Reshaping a nanobody against ferrous iron transport protein A

The surface this nanobody covered on ferrous iron transport protein A, from Rhodovastum atsumiense, joined a loop rich in leucine and proline to neighbouring strands, with charged side chains around the edges. All structures here were computed, and every effect on binding was a prediction from a model's assessment of the interface, not a measurement.

Target sequence, possibly one domain of the protein: MSWFNRDARELPTLLPLPLTLADLEPGQHGVVLGITRENETLKRRLTALGMIRGAEIVLDWVAPMGNPCAYRLRGYRLSLRNEDARNVLLSAAWQPVPRPHTPRLHRP

Starting nanobody: QVQLQESGGGLVQPGGSLRLSCAASGSISGYMKLGWYRQPPGKQREWVATIISNGETFYADSVKGRFAISRDNAKNTVYLQMNDLKPEDTAVYYCNAANRYDDSWGQGTQVTVSS

Predicted structure:
């Protein structure tokens, strides 16, 4: 879709429009639309960490029990339980086009 | 999958108002997110406004304070009230309805703001 196209030479793989941050899979990116008011304390905390409209967030990995999940936001990691991540709405999501490289051995 | 049809677009002078309507072919009450996107000439489609199932609304910074999204579940219709229109608001406006199973889009309605 054209509205997800950032550069014709580096087109990301567009995803169905996910509802919330909890709908991402590892390696997928999202753009924050907003945080619901159902947990005001959570909303204030995440907003203070920079989880504001337009912020890009990535799901890095899922803990072995499925909860919590590790996300990257503005160059740092944060852990969220799925029930908390469901309060973070997304306006877009994509998977980056893979670059030529060898399989990773570790990631920071 | 619901079918969506936008209406209410047109030509308007700067400072004017328009109300867009998005009529759905079926119930919209089961959709978590209902929203409006727009595509300005020669630019990518961008998010404008969203209303979620609990009634909360969210707006892009460029339209906050000027646009108001609403829904009428009985009429299966989503609205976008656009006030204080500016030439930068010129675009094709698209309605979107999403839940965990469906991501439905309308065909779009043209809004042109020109003196």
């Amino acid at each position: 879709m054209s509205w997800f196209n950032r550069d014709a030479r580096e087109l990301p793989t567009l995803l169905p429009l996910p509802l919330t941050l909890a709908d991402l899979e590892p390696g997928q990116h999202g753009v924050v639309l907003g945080i619901t008011r159902e947990n005001e304390t959570l909303k204030r905390r995440l907003t203070a960490l920079g989880m504001i409209r337009g912020a890009e967030i990535v799901l890095d990995w899922v803990a072995p029990m499925g909860n919590p999940c590790a996300y990257r936001l503005r160059g740092y990691r944060l852990s969220l339980r799925n029930e908390d991540a469901r309060n973070v709405l997304l306006s877009a999501a994509w998977q980056p086009v893979p670059r030529p490289h060898t399989p990773r051995l570790h990631r920071p | 999958q619901v079918q969506l049809q936008e209406s209410g677009g047109g030509l308007v002078q700067p400072g004017g108002s328009l109300r867009l309507s998005c009529a759905a072919s079926g119930s919209i009450s089961g959709y978590m997110k209902l929203g409006w996107y727009r595509q300005p000439p020669g630019k990518q489609r961008e998010w404008v406004a969203t209303i979620i199932s609990n009634g909360e609304t969210f707006y892009a910074d460029s339209v906050k304070g000027r646009f108001a999204i609403s829904r009428d579940n009985a009429k299966n219709t989503v609205y976008l009230q656009m006030n204080d229109l500016k030439p930068e608001d010129t675009a094709v406006y698209y309605c979107n309805a999403a839940n965990r199973y469906d991501d439905s889009w309308g065909q779009g309605t043209q809004v042109t703001v020109s003196s």

Residues are numbered sequentially along each chain, without an antibody numbering scheme. Each step applied swaps to the nanobody's baseline, the best design up to that point.

The first step combined K33L, T50W and Y59Q. In CDR1, Lys33 had hydrogen-bonded to the target backbone at Pro18 and Leu90 and lain against Leu19. In CDR2, Thr50 had touched target Leu33, and the Tyr59 backbone had bonded to target Arg53. The model suggested that these swaps greatly hindered recognition. No reliable pose emerged, perhaps because leucine cannot donate side-chain hydrogen bonds and tryptophan needs far more room than threonine.

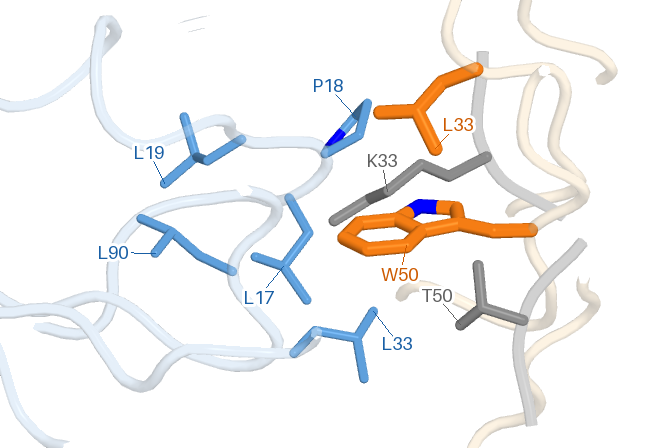
K33L and T50W near target Pro18, Leu19, Leu33 and Leu90, with old side chains gray, new ones orange and target residues blue. These views use one predicted model apiece and draw its polar contacts as dashes; the text goes by what most predictions agree on, which may be fewer bonds.

The next step joined K33L to T50M and E56W. Besides the contacts of Lys33 and Thr50, this involved Glu56, which had rested on target Thr36 and Arg37 and bonded to the latter's backbone. The variant was predicted to be a much weaker binder than the baseline. It could not be placed confidently; trading three polar side chains for greasy ones may have left target backbone groups without partners.

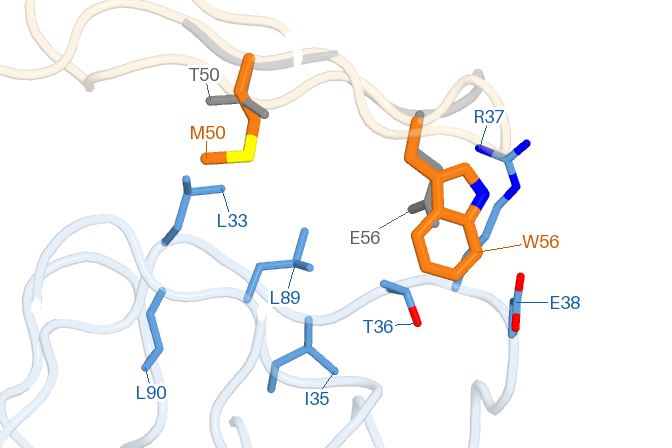
E56W and T50M near target Leu33, Thr36 and Arg37.

In CDR3 came N96E, A98E and R100A. Asn96 and Ala98 had grazed target Leu17 and Leu19, respectively, while Arg100 had formed a salt bridge with target Asp23. The computed verdict was strongly destabilizing for binding. The pose was uncertain, but the chemistry looked unfavorable: the swaps removed an acid's positive partner and put negative charges near leucines.

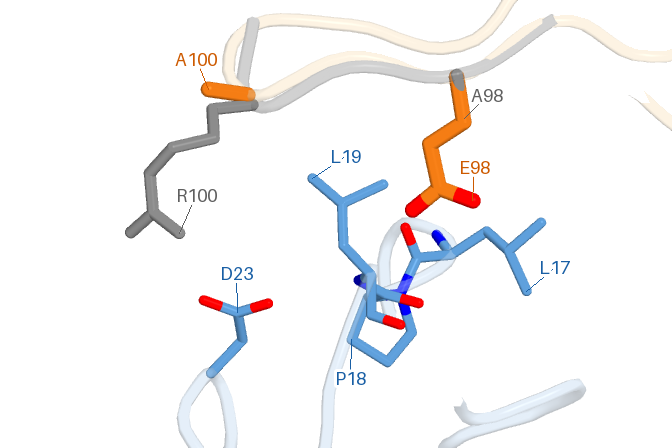
R100A and A98E near target Leu17, Leu19 and Asp23.

E56Y, Y59E and D103M followed. Glu56 had contacted target Thr36 and Arg37, Tyr59 target Arg53, and Asp103 in CDR3 had hydrogen-bonded to the backbone of target Leu17. Judged against the baseline, the modelled hold was far looser. Without a trustworthy pose, lost polar contacts were only a possible explanation, and the starting design stayed in place.

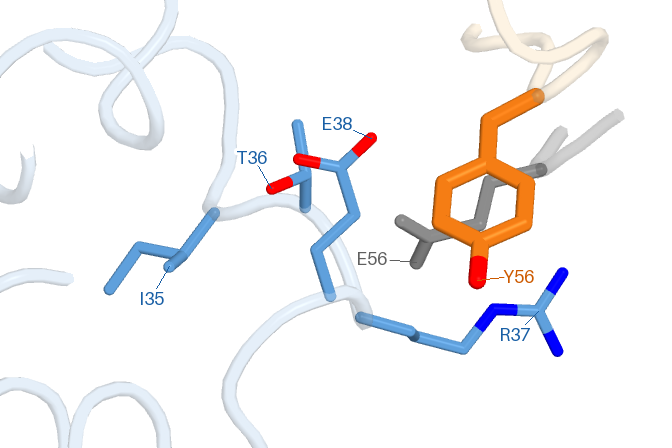
E56Y near target Thr36, Arg37 and Glu38.

The next swaps were M32F in CDR1 and N99V in CDR3. Met32 had packed against target Leu19, which Asn99 only brushed. The model suggested that the pair enhanced recognition, and it became the baseline. Phe32 reached both Leu19 and Leu89 of the target, while Val99 remained marginal. A broad ring plausibly suited these leucines, although neither swap was tested alone.

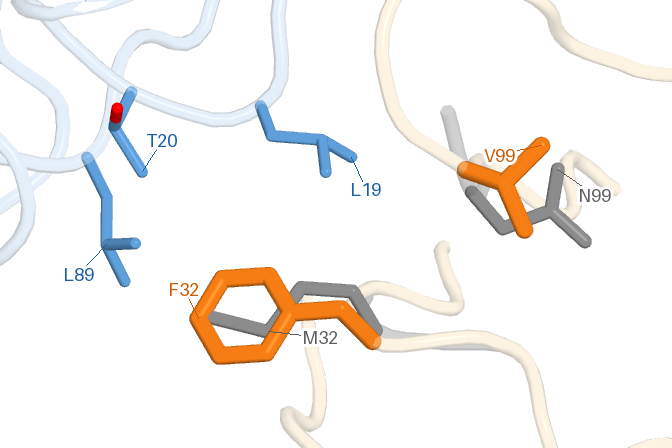
M32F and N99V near target Leu19, Thr20 and Leu89.

K33L was then tried with N54K and D103L. Lys33 and Asp103 had supplied hydrogen bonds to the target backbone, while Asn54 in CDR2 had skimmed target Arg37 and Glu38. This variant was expected to bind much more weakly than the baseline. As with every Leu33 variant so far, no dependable pose appeared, suggesting that this nanobody position needed a polar tip.

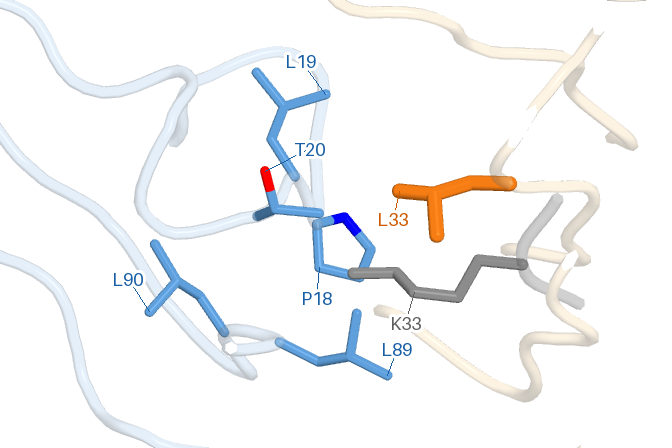
K33L near target Pro18, Leu19 and Leu90.

Another step paired D103L with I28L and G30S. Asp103 had bonded to target Leu17, whereas the two CDR1 residues had no lasting target contact. The predicted effect on binding was destabilizing. Leu103 merely grazed target Leu15 and Leu17, and Leu28 and Ser30 stayed out of contact. A hydrogen bond had apparently been surrendered for little return, though changes in CDR1 shape could also have mattered.

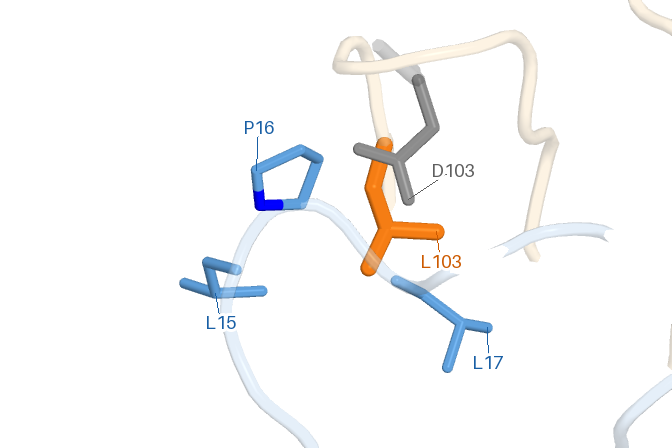
D103L near target Leu15, Pro16 and Leu17.

D103L next accompanied V99N and D102S. Asp103 still had its bond to target Leu17, Val99 had brushed target Leu19, and Asp102 had no steady partner. The computed hold was firmer than the baseline's, and all three swaps were carried forward, restoring the original Asn99. The new side chains touched the target only lightly, but the pose shifted. Nanobody Arg100 gained packing on target Leu19 and hydrogen bonds to Leu17, including one between backbones. Nanobody Lys33 lost target Pro18 and Leu19, and framework Trp47 lost target Ser91. Shedding two acids may have let CDR3 settle against the hydrophobic loop; evidently the effect of D103L could not be judged apart from its companions.

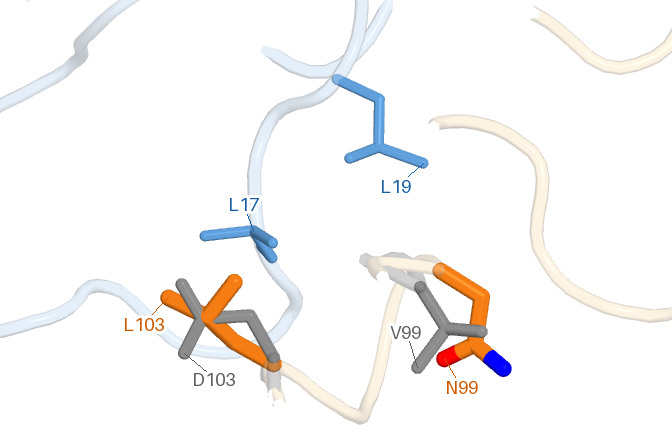
D103L and V99N near target Leu17 and Leu19.

F32M, K33R and L103Q came next. Phe32 had covered target Leu19, Thr20 and Leu89, Lys33 had bonded to the backbone of target Leu90, and Leu103 had grazed target Leu17. The model indicated that recognition suffered greatly. Arg33 bonded to the target backbone at Leu17, Pro18 and Leu90, and Gln103 at Leu17, but Met32 kept only Leu19. In the shifted pose, nanobody Arg100 lost its bonds to target Leu17, and Phe58 in CDR2 left target Leu89. The added bonds may have displaced more valuable ones.

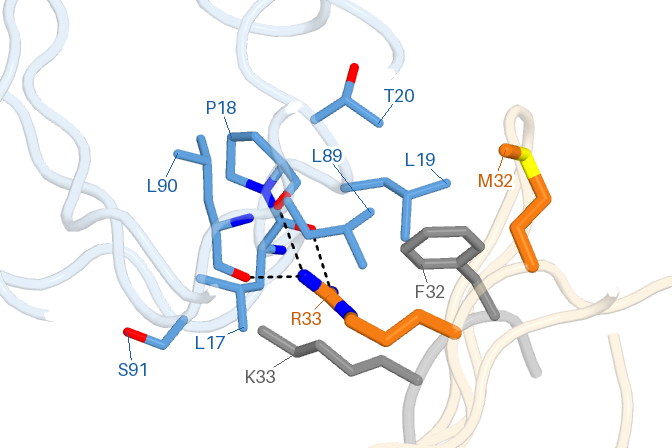
K33R and F32M near target Leu17, Pro18, Leu19 and Leu90.

R100L, Y101F and S102G changed consecutive CDR3 positions. Arg100 had lain along target Pro16 and Leu19, bonded to Leu17 and paired with Asp23. Tyr101 had rested on target Pro16, and Ser102 had brushed target Leu17. The variant was predicted to be a far weaker binder than the baseline. Its placement was unresolved. Leucine could imitate arginine's greasy stem but not its charged tip, a likely part of the loss.

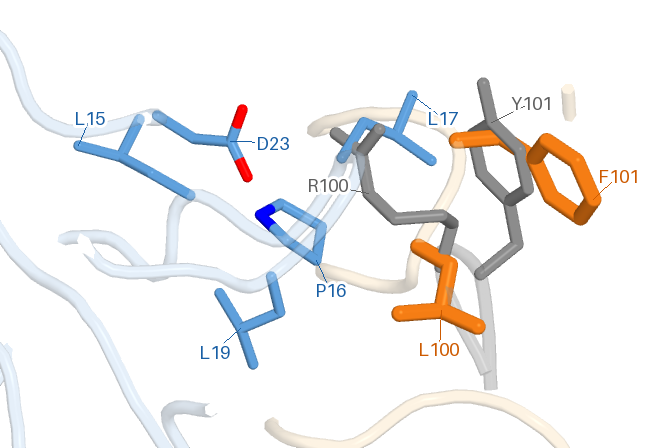
R100L and Y101F near target Pro16, Leu17, Leu19 and Asp23.

Y101F was also combined with N99D and L103I. Tyr101 had packed on target Pro16, while Asn99 and Leu103 had lightly touched the target's leucine-rich loop. In the model, the change was destabilizing for binding. Phe101 and Asp99 kept their predecessors' contacts, and Ile103 met target Trp3. The contacts did not explain the decline, though a charge beside leucines could have been costly.

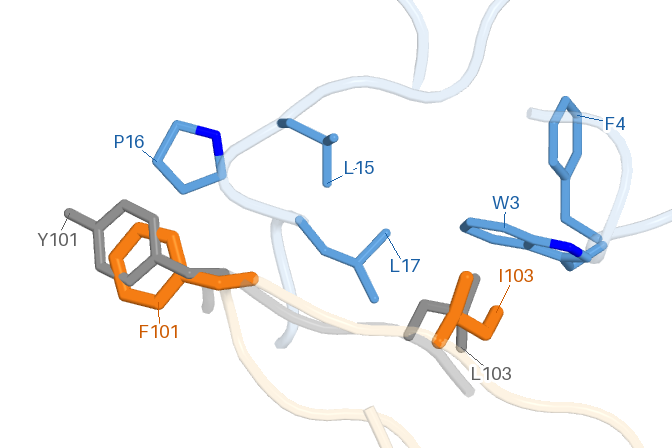
Y101F and L103I near target Trp3, Pro16 and Leu17.

The following step made T50S, N54R and R100H. Thr50 had contacted target Leu33, Asn54 had barely reached target Glu38, and Arg100 had spanned the target loop to Asp23. Against the baseline, the predicted grip was much looser. No convincing pose was found. Histidine is shorter than arginine and usually uncharged, so it probably could not maintain the salt bridge.

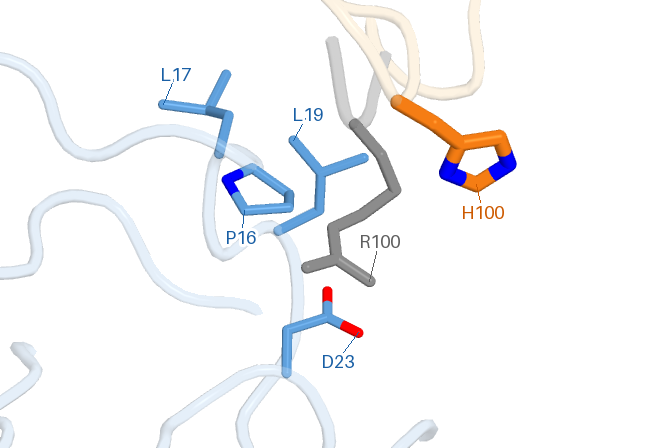
R100H near target Pro16, Leu17, Leu19 and Asp23.

Y59G and R100F were tried together. Tyr59 by then only grazed target Arg53, while Arg100 retained its network along the loop. The model suggested that the pair severely hindered recognition. Gly59 made no steady contact. Phe100 preserved packing on target Pro16 and the backbone-to-backbone bond with Leu17, but lost the other Leu17 bond, Leu19 and Asp23. That implied the backbone pairing was insufficient, although glycine might also have loosened CDR2.

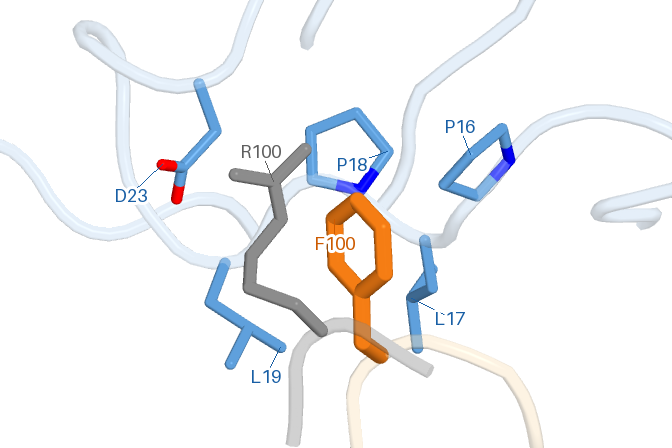
R100F near target Pro16, Leu17, Leu19 and Asp23.

In CDR1, G30S, F32P and K33Q were combined. Gly30 had no steady contact, Phe32 had covered target Leu19, Thr20 and Leu89, and Lys33 had bonded to target Leu90. The variant was predicted to be a stronger binder and became the baseline. Ser30 remained out of contact and Pro32 kept only target Leu19, but Gln33 bonded to the target backbone at Leu19, Leu90 and Ala92. The pose shifted, bringing framework Tyr37 and Trp105 onto target Ala93, although framework Arg45 approached the like-charged target Arg9. Glutamine's amide both donates and accepts hydrogen bonds, which plausibly suited this backbone, and proline may have stiffened the loop. Credit belonged to the set.

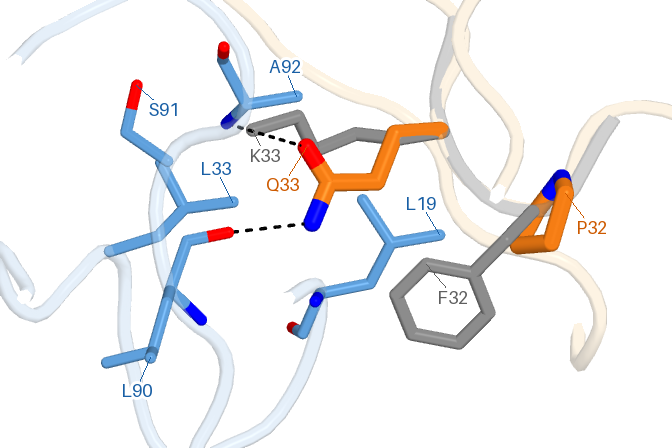
K33Q and F32P near target Leu19, Leu90 and Ala92.

R100A and Y101F were then paired. Arg100 had packed along target Pro16, Leu17 and Leu19 while keeping its hydrogen bonds and Asp23 salt bridge, and Tyr101 had touched target Pro16. The computed verdict was heavily destabilizing for binding. The pose became unreliable. Since an earlier Phe101 variant had stayed docked, removal of the arginine was the likelier cause.

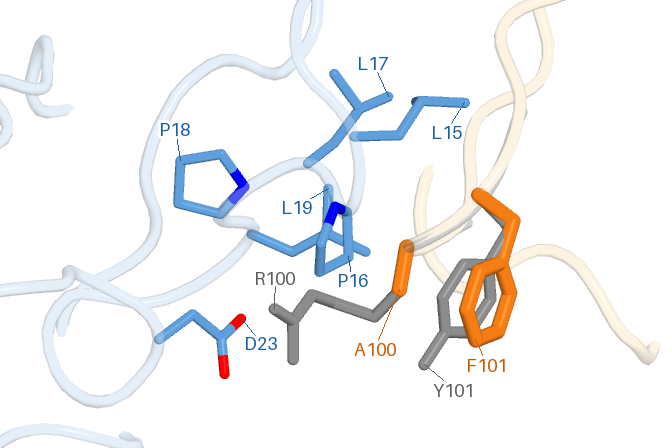
R100A and Y101F near target Pro16, Leu17 and Asp23.

E56Y, R100M and Y101I followed. Glu56 had by then added a salt bridge to its contacts with target Arg37, while Arg100 and Tyr101 had held the target loop as before. The modelled hold was far looser than the baseline's. No credible pose remained, consistent with removing charged partners for both Arg37 and Asp23 of the target.

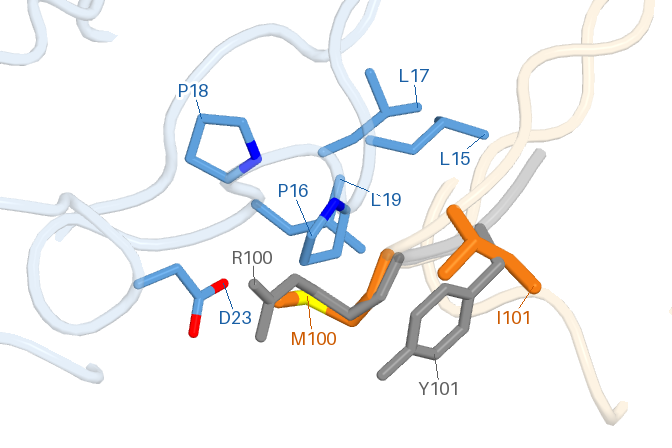
R100M and Y101I near target Pro16, Leu19 and Asp23.

Q33K was combined with Y59E and N99S. Gln33 had bonded to target Leu19, Leu90 and Ala92, Tyr59 had grazed target Arg53, and Asn99 had brushed target Leu17 and Leu19. The model suggested much poorer recognition. Lys33 packed on target Leu19 but bonded only to Leu90, Glu59 bonded through its backbone to target Arg53, and Ser99 stayed marginal. As the pose shifted, nanobody Tyr37 and Trp105 left target Ala93. This reversal supported a role for Gln33 without isolating it.

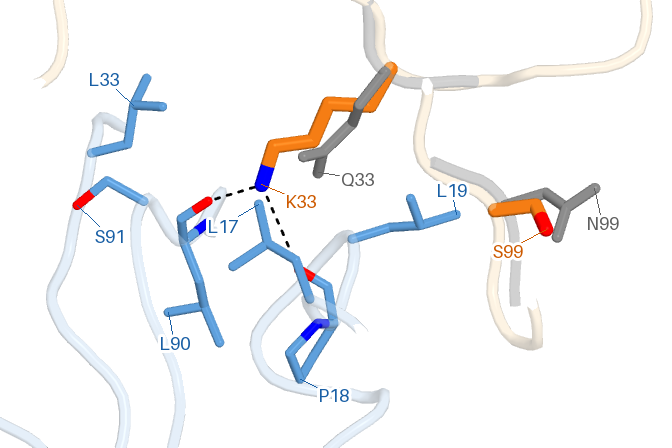
Q33K and N99S near target Leu17, Leu19 and Leu90.

F58Y and Y59L altered CDR2. Phe58 had lain on target Gly34, Ile35 and Leu89, and Tyr59 had barely met target Arg53. Predicted binding was essentially no different from the baseline, which was retained. Both replacements kept the same contacts, probably because the ring at 58 survived and position 59 was peripheral. Elsewhere, nanobody Arg45 moved away from target Arg9 and Glu56 lost its salt bridge, changes that may have offset each other.

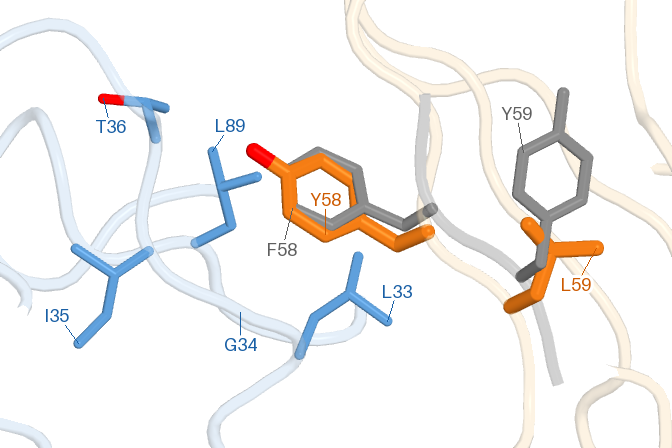
F58Y and Y59L near target Gly34, Ile35 and Leu89.

The best design overall therefore carried G30S, M32P, K33Q, D102S and D103L relative to the start. It was predicted to bind far better, with a confidently modelled interface.

Final nanobody: QVQLQESGGGLVQPGGSLRLSCAASGSISSYPQLGWYRQPPGKQREWVATIISNGETFYADSVKGRFAISRDNAKNTVYLQMNDLKPEDTAVYYCNAANRYSLSWGQGTQVTVSS

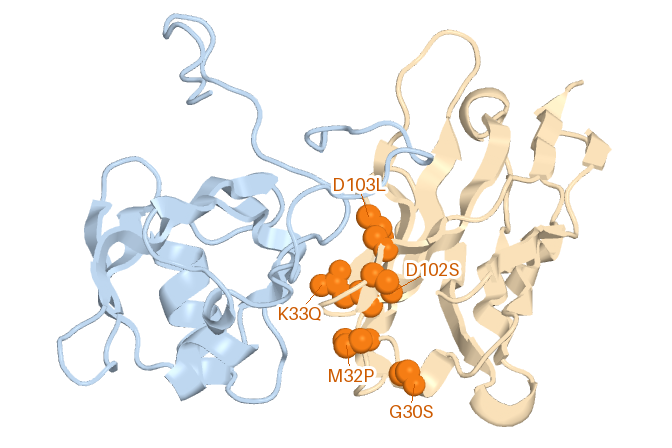
The final complex, with the target pale blue, the nanobody pale orange and side chains differing from the start as orange spheres.

For this target, the predictions favored polar side chains that met exposed backbone amid hydrophobic packing. Nanobody Arg100 was the clearest case, laying its stem along target Pro16, Leu17 and Leu19 and pairing with Asp23. Every variant lacking it fared far worse, though each carried other swaps. At nanobody position 33, the favored residue was glutamine, bridging the target backbone at Leu19, Leu90 and Ala92, with neighbouring Pro32 against target Leu19.

Around these, the models favored small Thr50 against target Leu33, an aromatic ring at 58 over target Gly34, Ile35 and Leu89, and acidic Glu56 and Asp61 facing target Arg37 and Arg53. Uncharged residues at 102 and 103 were favored as a pair alongside Asn99. The framework contributed too, with Trp47 on target Leu33 and Arg53, and Tyr37 and Trp105 on target Ala93. The predictions argued against leucine or arginine at nanobody position 33, bulky residues at 50 or 56, and new contacts gained at the expense of Arg100's hold on the target loop.